# Remodelling a nanobody interface with a *Hymenobacter metallicola* ABM domain-containing protein

The nanobody covered a surface of the *Hymenobacter metallicola* ABM domain-containing protein where helices lie beside β-strands. The helices presented charged and hydrophobic side chains, while the strands offered aliphatic groups and backbone available for hydrogen bonding. All structures and effects described here were computed by structure prediction, not measured.

Target sequence: MDSSHVQVARVVVNATKLDQYRAALKEQVETSMRIEPGVLLLYAVADKKNLTHITLMERYASEAARQAHMKAPHFLKYRATVKEMVQSVVLVETTPIVLEAKPQRSGKF

Starting nanobody: QVQLQESGGGLVQPGGSLRLSCAASGTDDDIIMVGWYRQAPGKERELVASISSSGRTNYAESVEGRFTISRDNVKNTLYLQMNSLKPEDTAMYYCRDAWGPSWGQGTQVTVSS

Predicted starting complex, target first:
């Protein structure tokens, strides 16, 4: 059972900083997926009714991989960049029910 | 590595008050979004209150008006003032930076007559 390595974060962003936040988030996610083999999935989506409400779904190969990600220079840069842009971040622990994805590329266009 | 240490829990009667403290230590000091979470027996851990680096606060509906979160940036310490405590507030309380280290050991709050 792989429940300890999947988490969800709910982020509320200051509306006047939304474009800057999304750019920083995109850079961090793309770097992580490129250079950290222990980061298996990072999806970020915005609520269509309120674009400042963003949900991240994160899957890591292990707790050690999650810890390494949290200490990575590109993640620390992201934290520093966005610390005045976010209004709240809520960590939601999860128990996976099913983890499926097609073997196609999962990136955004 | 940042370690968060919770303290201030205890046994209190309904209607009573407690103040919880969360002190950060270690080599990674920038706490961005810190919150208090709680886990009652047999329940999932839930957000109780959070405070951003700019001081914006958020509260769970069940505690709004009774609990107050605050931050001392000089001491790098987070506080949760808990007033008008109810038996349903009985839980292990944890502080967490959402992008920081793992959960700590927590501090127990027990509200019982």
């Amino acid at each position: 059972m792989d429940s300890s390595h999947v988490q969800v974060a709910r982020v509320v962003v200051n509306a006047t900083k939304l474009d800057q936040y999304r750019a920083a988030l995109k850079e961090q996610v793309e770097t992580s997926m490129r250079i950290e083999p222990g980061v298996l999935l990072l999806y970020a989506v915005a609520d269509k009714k309120n674009l400042t409400h963003i949900t991240l779904m994160e899957r890591y190969a292990s707790e050690a991989a999650r810890q390494a990600h949290m200490k990575a220079p590109h993640f620390l840069k992201y934290r520093a960049t966005v610390k005045e842009m976010v209004q709240s971040v809520v960590l939601v622990e999860t128990t996976p029910i099913v983890l499926e994805a097609k073997p196609q590329r999962s990136g955004k266009f | 590595q940042v370690q968060l240490q919770e303290s201030g829990g205890g046994l209190v009667q309904p209607g009573g008050s407690l103040r919880l403290s969360c002190a950060a230590s270690g080599t990674d000091d920038d706490i961005i979004m810190v919150g208090w979470y709680r886990q009652a027996p047999g329940k999932e851990r839930e957000l109780v209150a959070s405070i951003s680096s700019s001081g914006r606060t958020n509260y769970a509906e069940s505690v709004e008006g009774r609990f107050t979160i605050s931050r001392d940036n000089v001491k790098n310490t987070l506080y949760l003032q808990m007033n008008s405590l109810k038996p349903e507030d009985t839980a292990m309380y944890y502080c967490r930076d959402a992008w920081g280290p793992s959960w700590g050991q927590g501090t127990q709050v027990t509200v019982s007559s």

Numbering is sequential along each chain and follows no antibody scheme. Initially, the nanobody's CDR1 lay across target R79, K83, S88 and V89, CDR2 met K83 and Q87, and CDR3 reached the patch around F75. Framework residues covered target V90, L91 and E93. Each trial edited the best design so far, called the baseline.

## 1. R56→Y

The CDR2 edit R56→Y raised predicted affinity and was carried forward. Both side chains packed against target Q87, and binder R96 gained contact with target L91. A flat aromatic ring may cover the glutamine better than a flexible, charged arginine does.

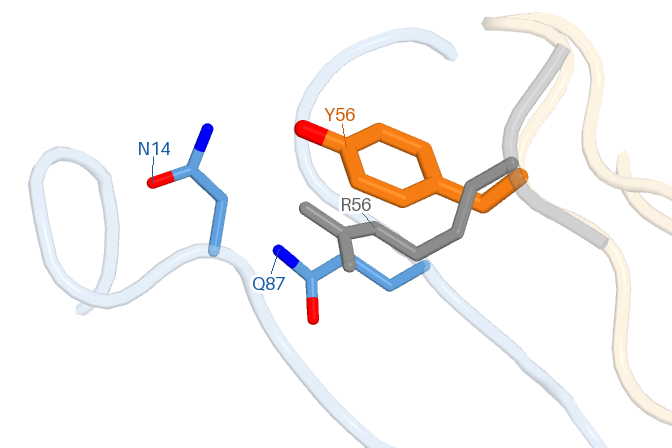
R56→Y beside target N14 and Q87, with the old side chain gray, the new one orange and target residues blue. Throughout, dashed lines are the polar contacts of just the one model drawn; only those that persist from model to model count as bonds in the text.

## 2. P101→N/S102→N

Predicted affinity was lower with P101→N/S102→N in CDR3, so the baseline stood. Binder P101 had only grazed target R66, and S102 had grazed E63, R66 and Q67. The variant could not be placed reliably. Losing proline may have loosened the loop, but the edits were not separated.

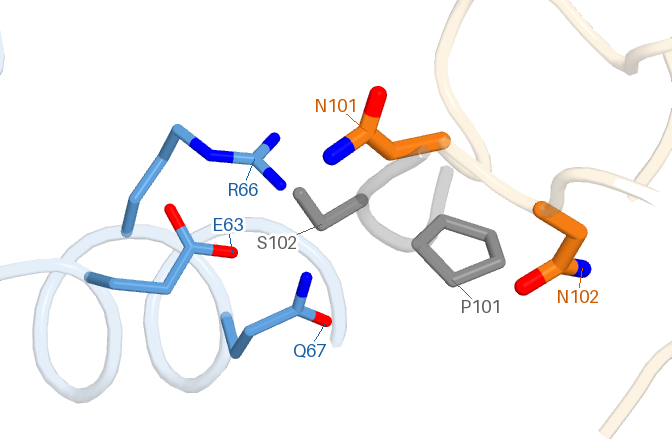
P101→N/S102→N near target E63, R66 and Q67.

## 3. S52→N/R96→S

S52→N/R96→S, spanning CDR2 and CDR3, gave far lower predicted affinity and was discarded. Binder S52 had rested against target Q87, and R96 against target L91, close to the like charge of R66. Removing that possible repulsion brought no net benefit, and without a dependable pose the responsible edit remained unknown.

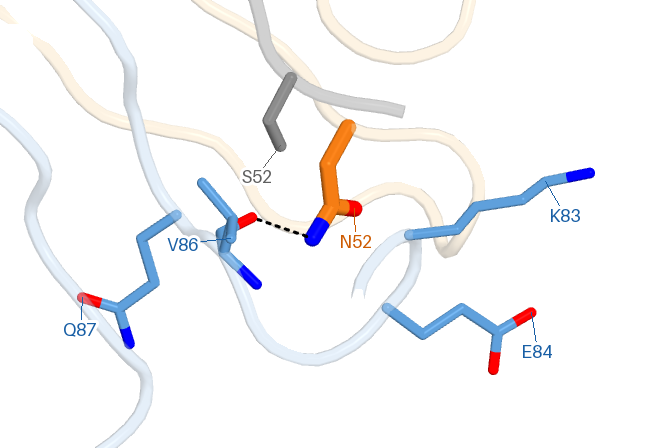
S52→N with target K83, E84, V86 and Q87.

## 4. Y56→F/S102→T

With Y56→F/S102→T, predicted affinity fell below the baseline's. Binder Y56, which lay on target Q87, lost its hydroxyl, while the peripheral S102 gained a methyl group. Both edits were conservative, yet the variant's placement was uncertain, and the earlier contacts did not explain the decline.

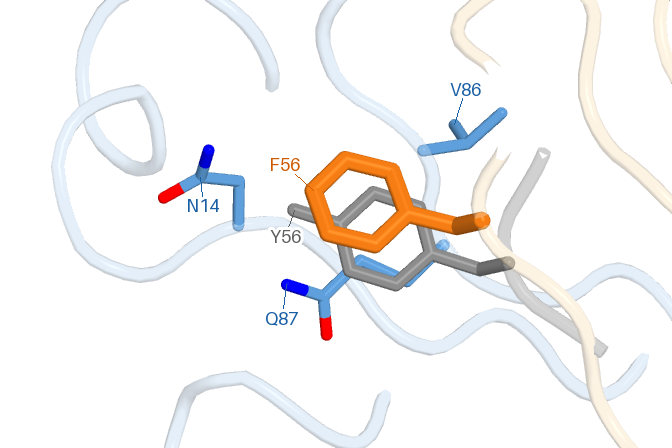
Y56→F with target N14, V86 and Q87.

## 5. I32→F/S54→A

I32→F/S54→A gave higher predicted affinity and became the baseline. In CDR1, I32 had contacted target R79 and K83, whereas phenylalanine reached V82, K83, V86 and V89. In CDR2, alanine gave up the serine's hydrogen bond to target E84. Binder W99 also exchanged packing against target R79 for M70. Better burial of the valines plausibly outweighed the lost bond, although neither edit was tested alone.

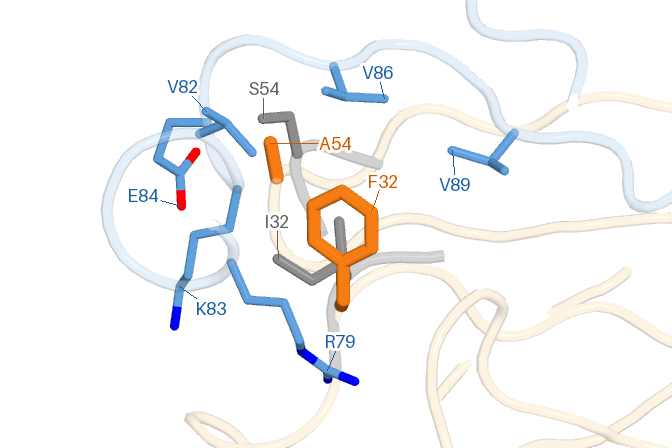
I32→F/S54→A among target R79, V82, K83, E84, V86 and V89.

## 6. R96→Y/D97→E

The CDR3 pair R96→Y/D97→E lowered predicted affinity sharply and was not kept. Binder R96 had contacted target L91, and D97 had formed a salt bridge with target R79. Glutamate preserves the charge but lengthens its reach, while tyrosine adds rigid bulk. Either could have disturbed the fit, but no reliable pose emerged to show how.

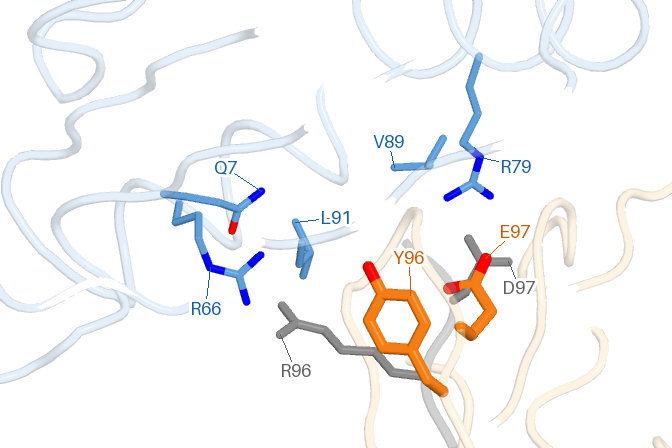
R96→Y/D97→E with target Q7, R66, R79, V89 and L91.

## 7. S53→P

S53→P in CDR2 left predicted affinity essentially unchanged, and the baseline was retained. Proline packed against target K83, which serine had only brushed, but binder N58 lost its hydrogen bond to the backbone of target Q87. The gain and loss may have cancelled.

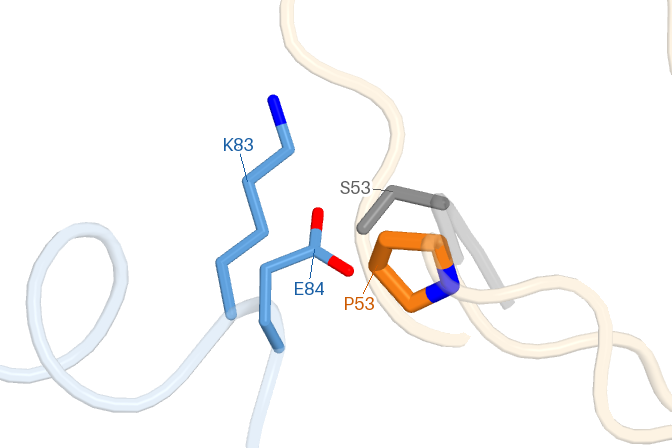
S53→P beside target K83 and E84.

## 8. I31→L/W99→H

Predicted affinity rose with I31→L/W99→H, and both edits were kept. CDR1 residue 31 made only marginal contact with target R79 in either form. In CDR3, W99 had contacted target V11, L56, M70, F75, Y78 and V89, and its backbone had hydrogen-bonded to R79. Histidine covered a smaller patch of M70, F75 and R79. The contacts alone did not explain the gain, though a compact ring may have been easier to accommodate.

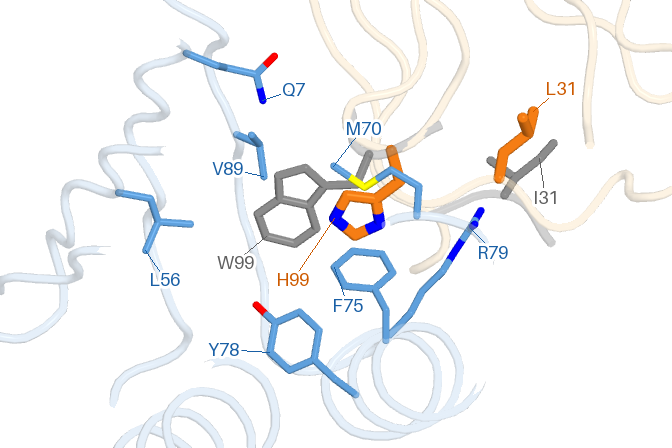
I31→L/W99→H with target residues including M70, F75, Y78 and R79.

## 9. M33→V/S53→P

M33→V/S53→P produced higher predicted affinity and a new baseline. In CDR1, valine preserved methionine's packing against target S88 and V89, while proline again met target K83. Binder S52 gained packing against target Q87, and Y56 a hydrogen bond to target N14. The less flexible residues may have settled the loops. Proline alone had been neutral on an earlier baseline, suggesting a role for valine or for the combination.

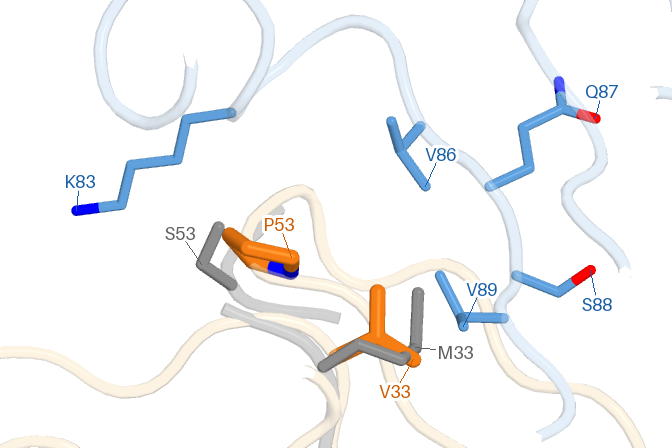
M33→V/S53→P with target K83, V86, Q87, S88 and V89.

## 10. S52→W/S102→Y

Far lower predicted affinity followed S52→W/S102→Y, and both serines were retained. Binder S52 had sat against target Q87, whereas S102 had scarcely reached target E63 and R66. The variant had no trustworthy pose, so crowding by the large rings was only a possible explanation.

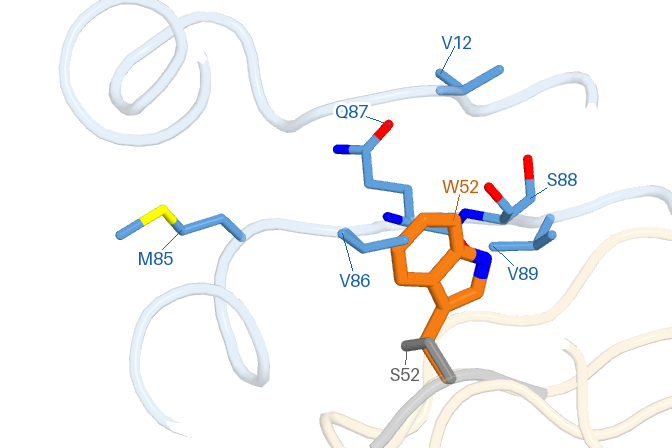
S52→W, laid onto the earlier design's pose, with target V12 and M85 through V89.

## 11. S52→H/Y56→S

The CDR2 edits S52→H/Y56→S greatly lowered predicted affinity and were dropped. Histidine kept contact with target Q87, added packing against E84 and V86, and hydrogen-bonded to the backbone of K83 and V86. Binder S56, however, lost the bond to target N14 and most contact with Q87. Binder V33, A54 and N58 also lost their respective interactions with target S88, E84 and Q87. The new bonds apparently could not offset these wider losses.

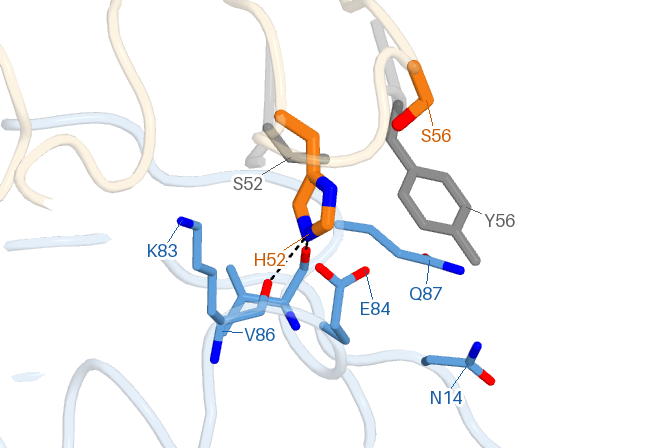
S52→H/Y56→S with target N14, K83, E84, V86 and Q87.

## 12. Y56→D/H99→E

For Y56→D/H99→E, predicted affinity was far below the baseline's. Aspartate still touched target Q87 but lost the bond to N14. Glutamate retained only target F75, giving up histidine's packing against M70 and R79 and the hydrogen bond it had by then formed with R79. Binder A54 also lost contact with target E84. Carboxylates are costly to desolvate and probably substituted poorly for rings here.

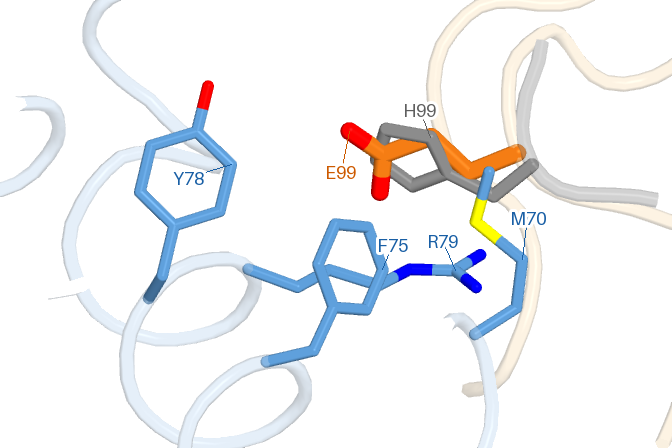
H99→E with target M70, F75, Y78 and R79.

## 13. F32→L/G100→E

F32→L/G100→E lowered predicted affinity, leaving the baseline in place. Leucine kept contact with target R79 and V86 but lost V82 and K83. In CDR3, the G100 backbone had hydrogen-bonded to target R66 and Q67, whereas glutamate found no stable partner.

Binder D29, H99 and P101 gained contacts with target K83, L91 and Q67, respectively. However, framework Y37 lost its bond to the target L91 backbone, and R45 its salt bridge with target E93, suggesting that the nanobody had shifted unfavorably.

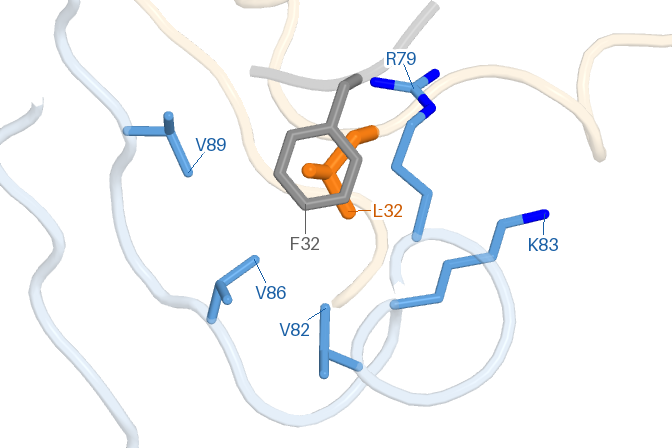
F32→L among target R79, V82, K83, V86 and V89.

## 14. F32→V/G100→Y

Predicted affinity was much lower with F32→V/G100→Y, which was set aside. No pose could be assigned with confidence. Valine may have been too short to span target R79, V82, K83 and V86, and tyrosine may have prevented the backbone geometry through which glycine engaged target R66 and Q67.

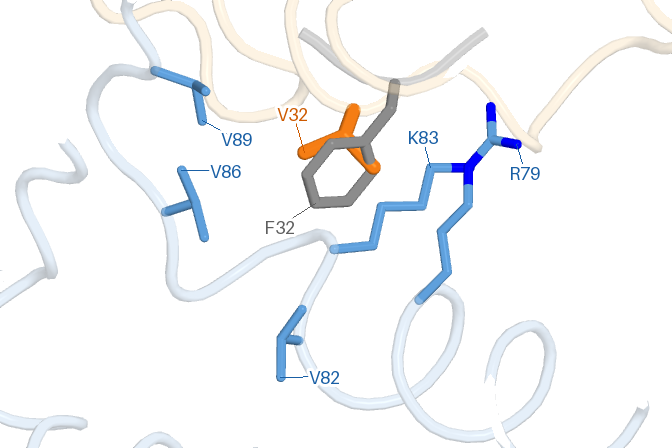
F32→V among target R79, V82, K83, V86 and V89.

## 15. S52→R/Y56→H

S52→R/Y56→H brought a large fall in predicted affinity and was not adopted. Arginine kept contact with target Q87, formed a salt bridge with E84 and bonded to the backbone of K83 and V86. Histidine lost the bond to target N14 and only skimmed Q87. Binder V33 and A54 lost packing against target S88 and E84, and H99 its bond to target R79. As in trial 11, added bonds at position 52 accompanied an apparently poorer fit elsewhere.

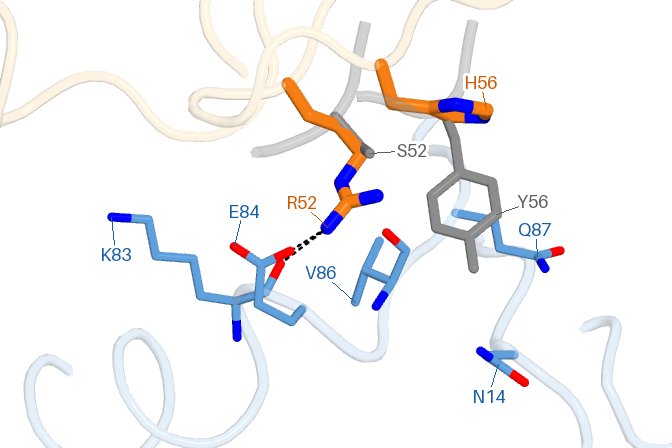
S52→R/Y56→H with target N14, K83, E84, V86 and Q87.

## 16. S102→G

Predicted affinity stayed about the same with S102→G, and the baseline kept serine. That serine had lightly touched target E63 and R66, while glycine grazed only R66. This CDR3 side chain therefore seemed to contribute little.

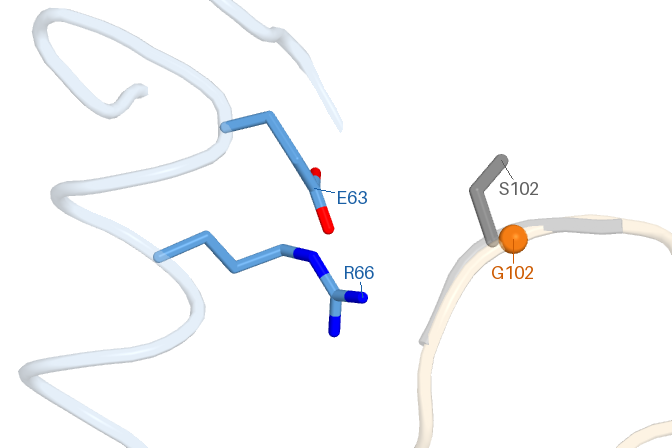
S102→G near target E63 and R66.

## The final design and the target's preferences

The best design came from trial 9 and carried I31→L/F32 in place of the starting isoleucines, together with M33→V/S53→P/S54→A/R56→Y/W99→H. Its predicted affinity was far higher than the starting nanobody's, and its interface was modelled with confidence.

Final nanobody: QVQLQESGGGLVQPGGSLRLSCAASGTDDDLFVVGWYRQAPGKERELVASISPAGYTNYAESVEGRFTISRDNVKNTLYLQMNSLKPEDTAMYYCRDAHGPSWGQGTQVTVSS

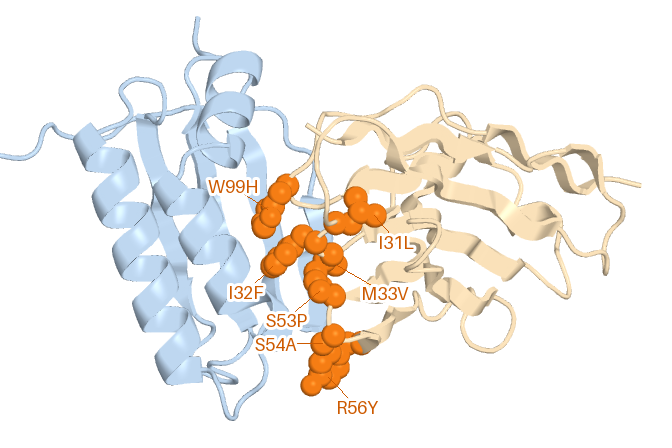
The final complex, with the target pale blue, the binder pale orange and side chains that differ from the start as orange spheres.

The predictions favored designs with rings at three binder positions: phenylalanine at 32 against target R79, V82, K83 and V86; tyrosine at 56 against target Q87 and N14; and histidine at 99 against target M70, F75 and R79. Only the tyrosine's benefit was isolated. Compact binder residues V33, S52, P53 and A54 filled in along target K83 to V89. Framework Y37, L47, R45 and W103 held target V90, L91 and E93, while the binder's G100 backbone engaged target R66 and Q67.

The predictions disfavored variants that enlarged binder S52, shrank F32, replaced Y56, R96 or G100, or put acids at 56 and 99, although all these warnings came from paired edits. Overall, they favored close packing that preserved the existing hydrogen bonds over new polar contacts gained at its expense.